# Side-chain replacements in an antibody Fv modelled against MoaD

The target is the molybdenum cofactor biosynthesis protein MoaD from Halorhodospira halochloris: MSTTKEHIAVYIEFFGAFREYGTGVELSLESGCRAEQVKLALESTIGSGAANLLTHSVLADEEQILGPDWQLDKPAHLAILPPVSGG

The starting binder is an antibody Fv: VH: EVQLQQSGAELVRPGSSVKISCKGSGYTRPLAVVNWVKQRPGQGLEWIGQIFVTYGIANYNGKFKGKATLTADKSSSTAYMQLSSLTSEDSAVYFCASRPFEQFGYLGFWGQGTSVTVSS VL: DIVLTQSPASLTVSLGQRATISCRASESLSSSGGSGLHWYQQKPGQPPKLLIYRASNLASGIPARFSGSGSRTDFTLTINPVEADDVATYYCQQSSRGLMTFGGGTKLEIK

Folding the sequences together gives this model.
Amino acid sequence: MSTTKEHIAVYIEFFGAFREYGTGVELSLESGCRAEQVKLALESTIGSGAANLLTHSVLADEEQILGPDWQLDKPAHLAILPPVSGG
Amino acid sequence: EVQLQQSGAELVRPGSSVKISCKGSGYTRPLAVVNWVKQRPGQGLEWIGQIFVTYGIANYNGKFKGKATLTADKSSSTAYMQLSSLTSEDSAVYFCASRPFEQFGYLGFWGQGTSVTVSS
Amino acid sequence: DIVLTQSPASLTVSLGQRATISCRASESLSSSGGSGLHWYQQKPGQPPKLLIYRASNLASGIPARFSGSGSRTDFTLTINPVEADDVATYYCQQSSRGLMTFGGGTKLEIK
Repeated sequence: MSTTKEHIAVYIEFFGAFREYGTGVELSLESGCRAEQVKLALESTIGSGAANLLTHSVLADEEQILGPDWQLDKPAHLAILPPVSGG
Repeated sequence: EVQLQQSGAELVRPGSSVKISCKGSGYTRPLAVVNWVKQRPGQGLEWIGQIFVTYGIANYNGKFKGKATLTADKSSSTAYMQLSSLTSEDSAVYFCASRPFEQFGYLGFWGQGTSVTVSS
Repeated sequence: DIVLTQSPASLTVSLGQRATISCRASESLSSSGGSGLHWYQQKPGQPPKLLIYRASNLASGIPARFSGSGSRTDFTLTINPVEADDVATYYCQQSSRGLMTFGGGTKLEIK
């Protein structure tokens, strides 16, 4: 069996402090990536200056924050949400 | 079909504040990201900011930081914009506009506009 | 900030003719990540209405006589044939790099 690595499109829309890096970014990531791996790929794309911000940030979809069991298995549109109090 | 209903026209004095509402209807999809746009008479469109209603997180055009405050009530599908320390330069029509989360970058649904007149 | 420059500022055409409106971005607009150039129509007393999204996609309910083209920095809205209902101001818009900005508008009139 060939281990052909399937890549899946992930769009990450930027909110809060992330808006200084733009509106969002499209990533091409291996199937099975977890949220933490997506955040690492995002850091590679927007630069290591965002490392501390990303550490304290969460990925979410329209309805809920992605948990540790989430895996990339189909094209996704996600938000990166910085640590904010309310509002 | 999503419809955005804005609160009515406001006539206010300089130095005061005003709060404009934008309520979504057609509840098949929640109001996800609501944008606010300013248009002064005879002039073009200027983006004020946006709010992700689900999480209450707002982004602002730096020109409007300190002038505009965006909030939302997820349960009622209503977004709000408060304008503070009003001057005659704040006299304009203010639109809310939204999109489904997946249709980012452009604005498919628009409210009817709320006229704010600041009389000296 | 990305500046969008529309030309012309005002355009007068005859019914049935072709109208062409240009929008130039001060830096390249990548289509990656859902960015791009979008077009709106606004009639007096009304909110803007989405016509074209991501350069060339026709919005729901918009007649096929509206079309969009272009990439990177140069984009065009075409109305062919122009009808009386098309008297309006047209705006281009982008949301790349953290700010949503609009072009200055192009007023379409019919002679």

Binder residues carry the prefix VH or VL and are numbered sequentially along each chain; unprefixed residues belong to the target. All structures and binding changes described here are computational predictions, not experimental observations.

The site consists mainly of strands and adjoining loops. Target F15, A79 and L81 form a hydrophobic patch, which VH F52 meets with help from VH V33, VH I57 and VH F101. VH T54 and VH Y55 hydrogen-bond to the backbone of an acidic loop, D61 to I65. VH R29 and VH R99 form salt bridges with E62 and E13 respectively, and the backbone of VL G98 hydrogen-bonds to R19.

Each mutant is built on the running best, initially the starting design.

## VH F52D

The thing to know about VH F52D is that it greatly weakens the predicted interaction. The original CDR-H2 ring rests against F15, A79 and L81, whereas the mutant has no reliably modelled complex. A likely reason is that aspartate removes nonpolar surface and brings a charge to a hydrophobic patch.

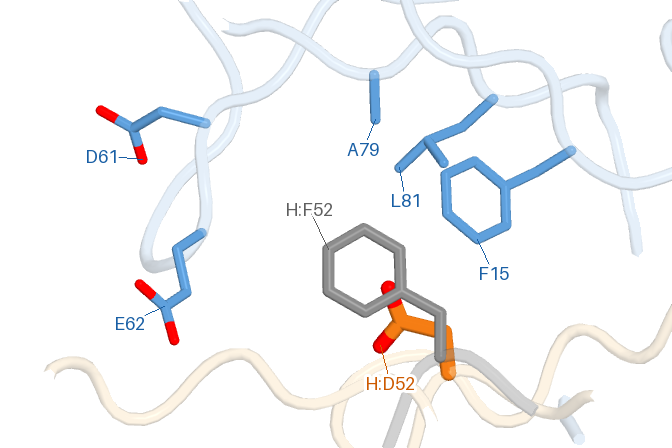
VH F52D overlaid on the earlier pose, with the old side chain gray, the new one orange and target F15, A79 and L81 blue. The close-ups each come from a single predicted structure, whose polar contacts are dashed; the text counts only contacts that most of the models share.

## VH F52V + VH F104Q + VL S96Y

Against the running best, this mutant loses on predicted affinity. VH V52 keeps F15 but no longer reaches A79 or L81. VH Q104 in CDR-H3 gives up H77 and hydrogen-bonds to Y11, while VL Y96 in CDR-L3 gains a backbone hydrogen bond with T23. The new polar contacts apparently fail to repay the lost packing, although no single replacement can be blamed.

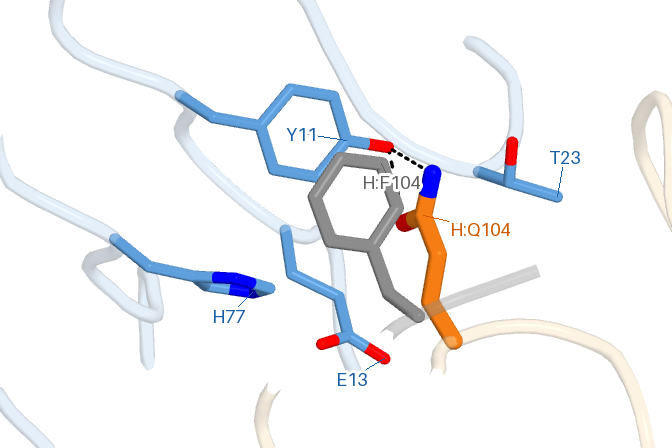
VH F104Q with target Y11, E13, T23 and H77.

## VH P30H + VH T54R + VH Y55I

Once these replacements are introduced, the Fv is predicted to become a much weaker binder. VH P30 has no stable contact to lose, but VH T54 bonds to the backbone of E62 and VH Y55 to that of D61 and Q64. Isoleucine lacks tyrosine's ring and hydroxyl, which may matter; without a trustworthy pose, the cause stays open.

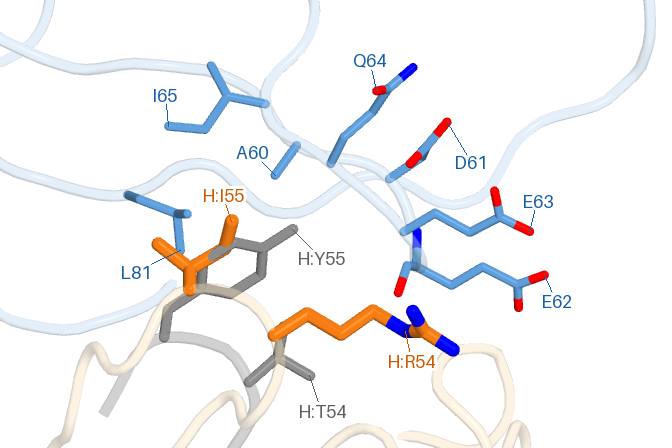
VH Y55I + VH T54R with target A60 to I65 and L81.

## VH L31G

If the binder undergoes VH L31G, its complex is expected to form more readily. This CDR-H1 leucine has no consistent partner, glycine only grazes E62, and neighbouring VH A32 loses its contact with E62. The contacts do not explain the gain, though glycine might let the loop settle more comfortably. VH L31G is carried forward.

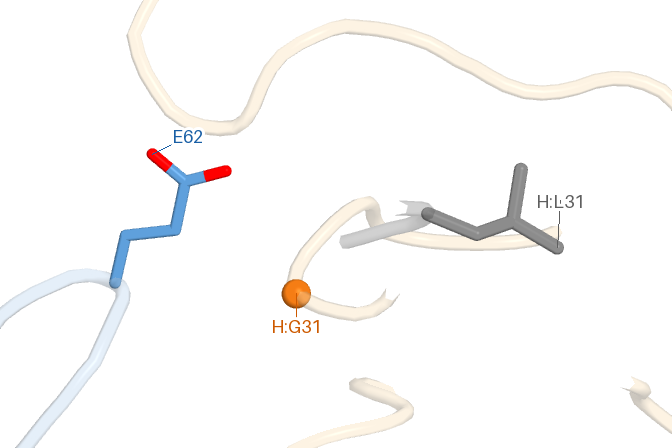
VH L31G near target E62, with the old binder overlaid on the new pose.

## VH R99N

VH R99N, compared with the running best, produces far looser predicted binding. The CDR-H3 arginine pairs with E13, and the mutant cannot be placed on the target with confidence. Asparagine is shorter and uncharged, so this isolated replacement suggests that the salt bridge anchors the interface.

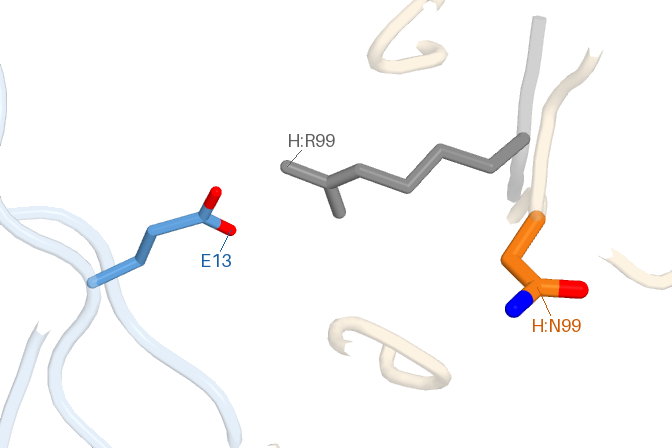
VH R99N with target E13.

## VH F101S + VL G98N

The main point about this pair is that it sharply weakens the computed interaction. VH F101 in CDR-H3 lies against F15, D61, E62 and the strand from H77 to A79; serine merely brushes H77. VL N98 rests against R19 but lacks glycine's backbone hydrogen bond. Losing the large hydrophobic side chain is the likelier cause, though both replacements may contribute.

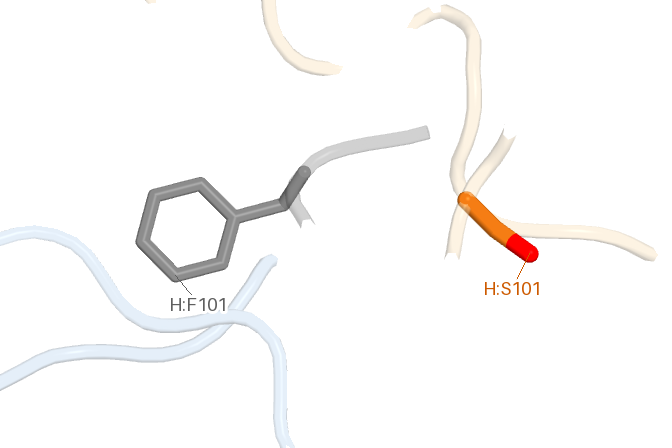
VH F101S, with the old binder overlaid on the new pose and no target residue near enough to draw.

## VH R99N + VL G98L

Against the running best, this mutant loses heavily on predicted affinity. The original residues engage E13 and R19, and no credible pose emerges after their replacement. Since VH R99N alone is already very damaging, the result says little about leucine at VL 98.

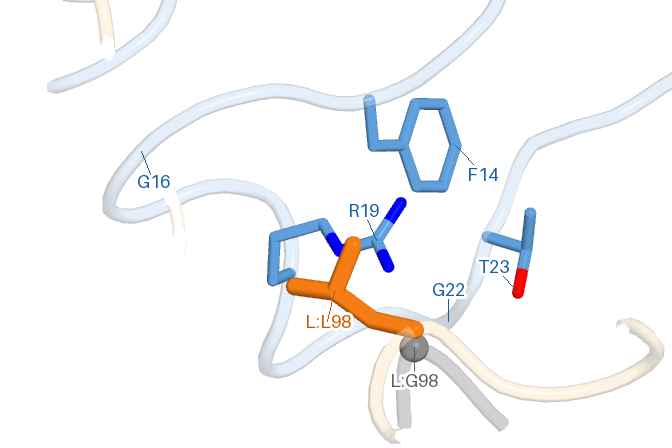
VL G98L overlaid on the earlier pose, with target F14, G16, R19, G22 and T23.

## VH G31F + VH Y55F + VH R99I

With these replacements, the Fv becomes a far weaker binder in the prediction. They restore bulk at VH 31 near E62, remove the tyrosine hydroxyl beside the acidic loop and eliminate the charge that pairs with E13. The new contacts cannot be assigned reliably. Loss of the salt bridge could suffice, so the other replacements cannot be judged.

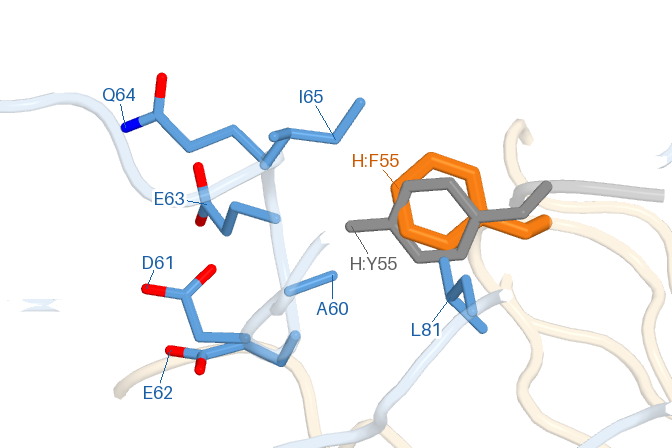
VH Y55F with target A60 to I65 and L81.

## VH F101Q + VL G33F

If the binder takes on this pair, its complex is expected to form less readily. VH Q101 retains only a glancing contact with E62. In CDR-L1, where glycine scarcely reaches the target, VL F33 lies against A9, V10, Y11 and E26. The pose shifts, and VH T54 loses its hydrogen bond. The added VL surface seems unable to offset a polar residue at VH 101.

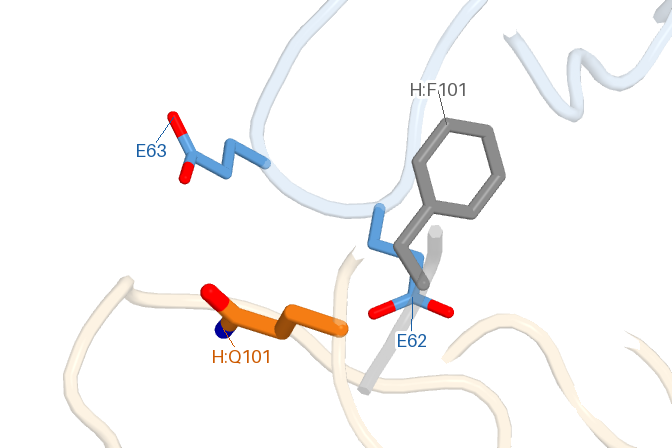
VH F101Q near target E62 and E63, with the old binder overlaid on the new pose.

## VH T54R + VH F101L

This pair, compared with the running best, produces tighter predicted binding. VH R54 preserves the hydrogen bond to the E62 backbone and adds a salt bridge with E63. VH L101 still covers D61, E62, H77 and L78 and gains a backbone hydrogen bond with E62, though it lets go of F15 and A79. Elsewhere, VH Q50 bonds to E13, while VH F104 leaves Y11 and H77.

Arginine plausibly suits the acidic loop, and leucine preserves packing that serine and glutamine do not. Their contributions are not separated, and both are carried forward.

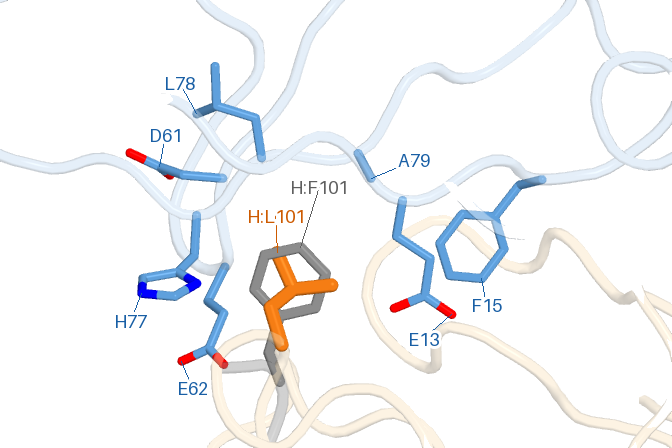
VH F101L with target F15, D61, E62 and H77 to A79.

## VL S95R

What matters about VL S95R is that it severely weakens the modelled interaction. The CDR-L3 serine only skims T23, and the mutant yields no dependable pose. Losing so slight a contact hardly explains the result; arginine may be too large for the space, or repelled by nearby R19.

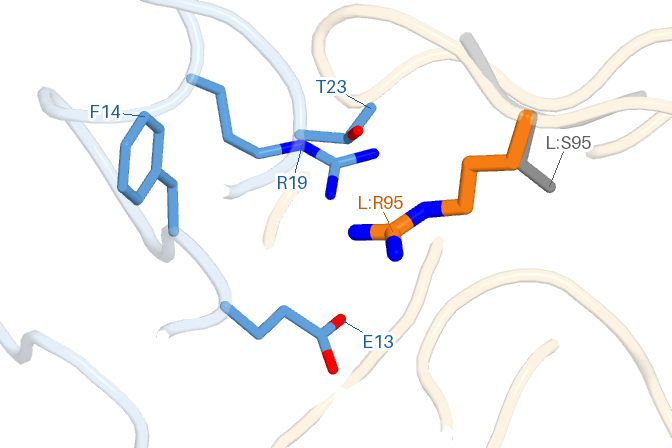
VL S95R overlaid on the earlier pose, with target E13, F14, R19 and T23.

## VH F52G + VH Y55F

Against the running best, this mutant loses by a wide margin on computed affinity. Glycine removes the ring that meets F15, E62 and A79, while phenylalanine removes the hydroxyl from a residue bonded to the D61 and Q64 backbone. The resulting pose is uncertain. The loss fits a need for hydrophobic bulk at VH 52, but the hydroxyl's share is unknown.

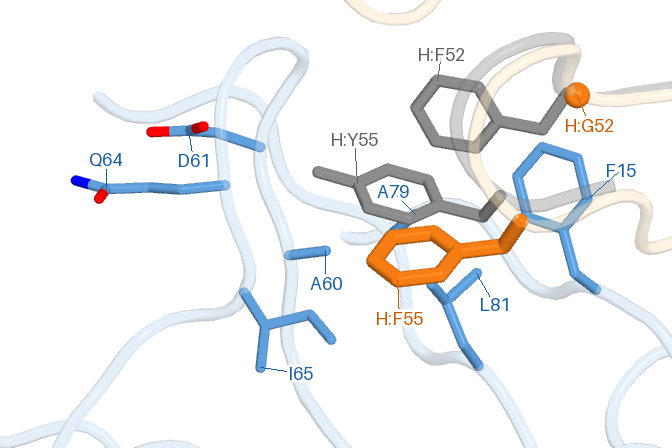
VH Y55F + VH F52G overlaid on the earlier pose, with target F15, D61, Q64, A79 and L81.

## VH I57V + VL S32D + VL G33L

Once these replacements are introduced, the Fv is predicted to become a tighter binder. VH V57 in CDR-H2 keeps F15 and L81 but releases V84. VL D32 trades a marginal contact with E26 for equally faint ones with T23 and G24. VL L33, where glycine only grazes E26, spreads across Y11, I12, E13, G24 and V25, and VH L101 regains F15.

Leucine's coverage of these strands is the most plausible source of the gain, although it is not tested alone. All three replacements are carried forward.

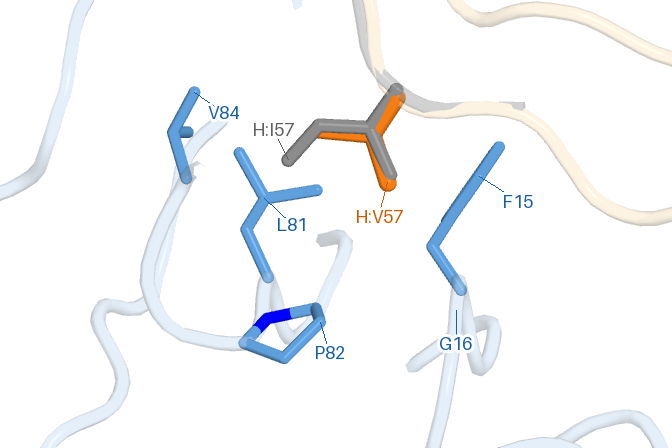
VH I57V with target F15, G16, L81, P82 and V84.

## VH V33I + VH E102R

If the binder undergoes these replacements, its complex is expected to form less readily. VH I33 in CDR-H1 still meets F15. VH R102 in CDR-H3 keeps H77 and removes a negative charge near E62, which looks favourable. However, VH N59 loses a hydrogen bond to the F14 backbone and VH L101 loses F15, so disturbances elsewhere may outweigh the relieved repulsion.

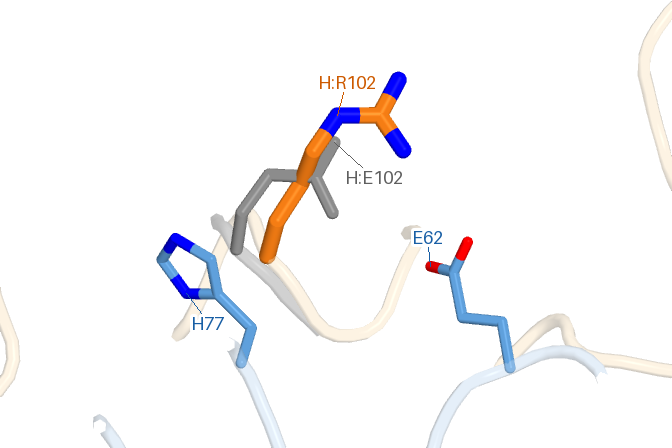
VH E102R with target E62 and H77.

## VL R97K + VL G98D

This CDR-L3 pair produces predicted binding about equivalent to that of the running best, and is not adopted. VL K97, like arginine, hardly touches T23, and VL D98 retains the backbone hydrogen bond to R19. VH R54 recovers its E63 salt bridge, absent in the running best, while VH L101 loses F15.

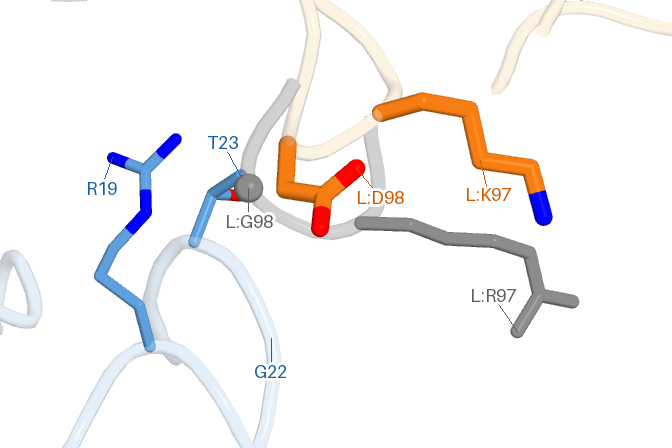
VL G98D + VL R97K with target R19, G22 and T23.

## VH T28N

The thing to note about VH T28N is that it leaves the predicted interaction essentially alone. Neither residue at this CDR-H1 position makes a lasting target contact, which probably accounts for the tolerance. VH Y55 picks up I65 and VH F104 releases T23. The running best stands.

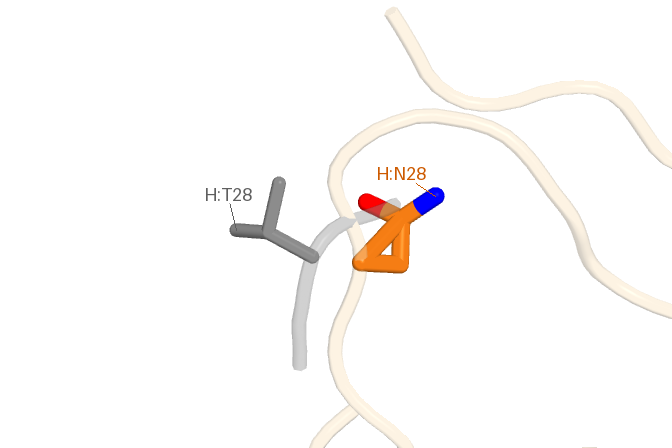
VH T28N, with no target residue near enough to draw.

## VL G98D

Against the running best, VL G98D roughly ties on predicted affinity and is not retained. The hydrogen bond to R19 uses the binder's backbone, which aspartate supplies just as glycine does. Despite the complementary charge, no salt bridge with R19 appears.

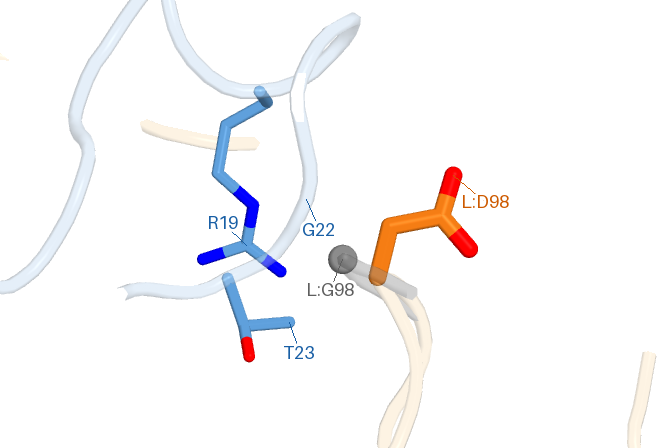
VL G98D with target R19, G22 and T23.

## VH T28N + VH V33I

With this pair, the Fv is predicted to become neither appreciably tighter nor weaker as a binder, and the running best is unchanged. VH N28 still lacks a partner, and VH I33 meets F15 as valine does. The VH R54 salt bridge returns, VH Y55 reaches I65, and VH L101 loses F15. Tolerance of VH V33I here points to VH E102R as the likelier liability in their earlier combination.

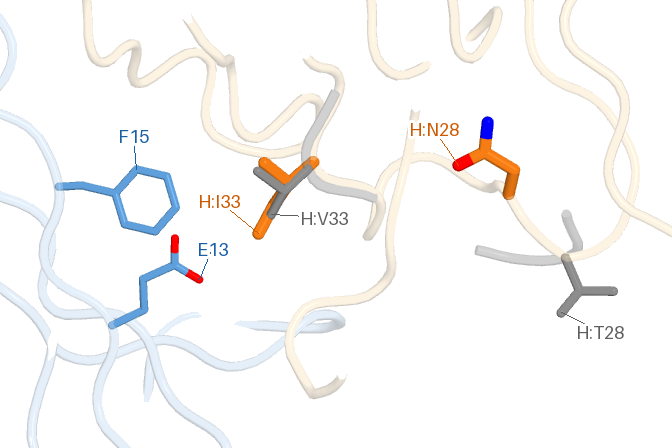
VH V33I + VH T28N with target E13 and F15.

## The combined design: VH L31G + VH T54R + VH I57V + VH F101L + VL S32D + VL G33L

The best design overall has a confidently modelled interface and is predicted to bind far better than the start: VH: EVQLQQSGAELVRPGSSVKISCKGSGYTRPGAVVNWVKQRPGQGLEWIGQIFVRYGVANYNGKFKGKATLTADKSSSTAYMQLSSLTSEDSAVYFCASRPLEQFGYLGFWGQGTSVTVSS VL: DIVLTQSPASLTVSLGQRATISCRASESLSSDLGSGLHWYQQKPGQPPKLLIYRASNLASGIPARFSGSGSRTDFTLTINPVEADDVATYYCQQSSRGLMTFGGGTKLEIK

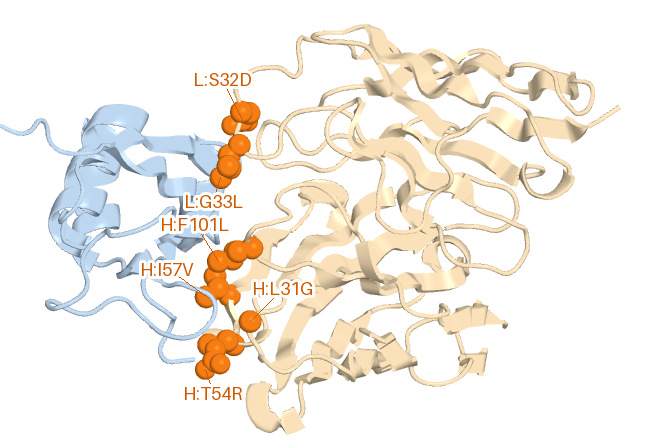
The whole final complex, with the target pale blue, the binder pale orange and side chains that differ from the start as orange spheres.

## What the predictions favour against MoaD

The predictions favour a hydrophobic centre flanked by specific polar contacts. Single replacements give the clearest support to phenylalanine at VH 52, over F15 and A79, and arginine at VH 99, paired with E13. Combined replacements suggest that VH 101 needs a substantial nonpolar side chain, such as leucine or phenylalanine, and favour leucine at VL 33 across the strands bearing Y11 and V25. Valine or isoleucine serves at VH 33 and VH 57, beside F15.

Along the acidic loop, the favoured design uses VH R54 and VH Y55 to hydrogen-bond to the target backbone, although neither position is tested alone. VH Q50 and VH N59 add polar contacts from E13 to G16. Glycine is preferred to leucine at VH 31, while VL 98 accepts glycine or aspartate, both of which keep the backbone bond to R19.

The predictions disfavour small or charged residues at VH 52, neutral ones at VH 99, polar ones at VH 101 and arginine at VL 95. Arginine at VH 102 is probably also best avoided, even though the nearby acidic loop would seem to invite it.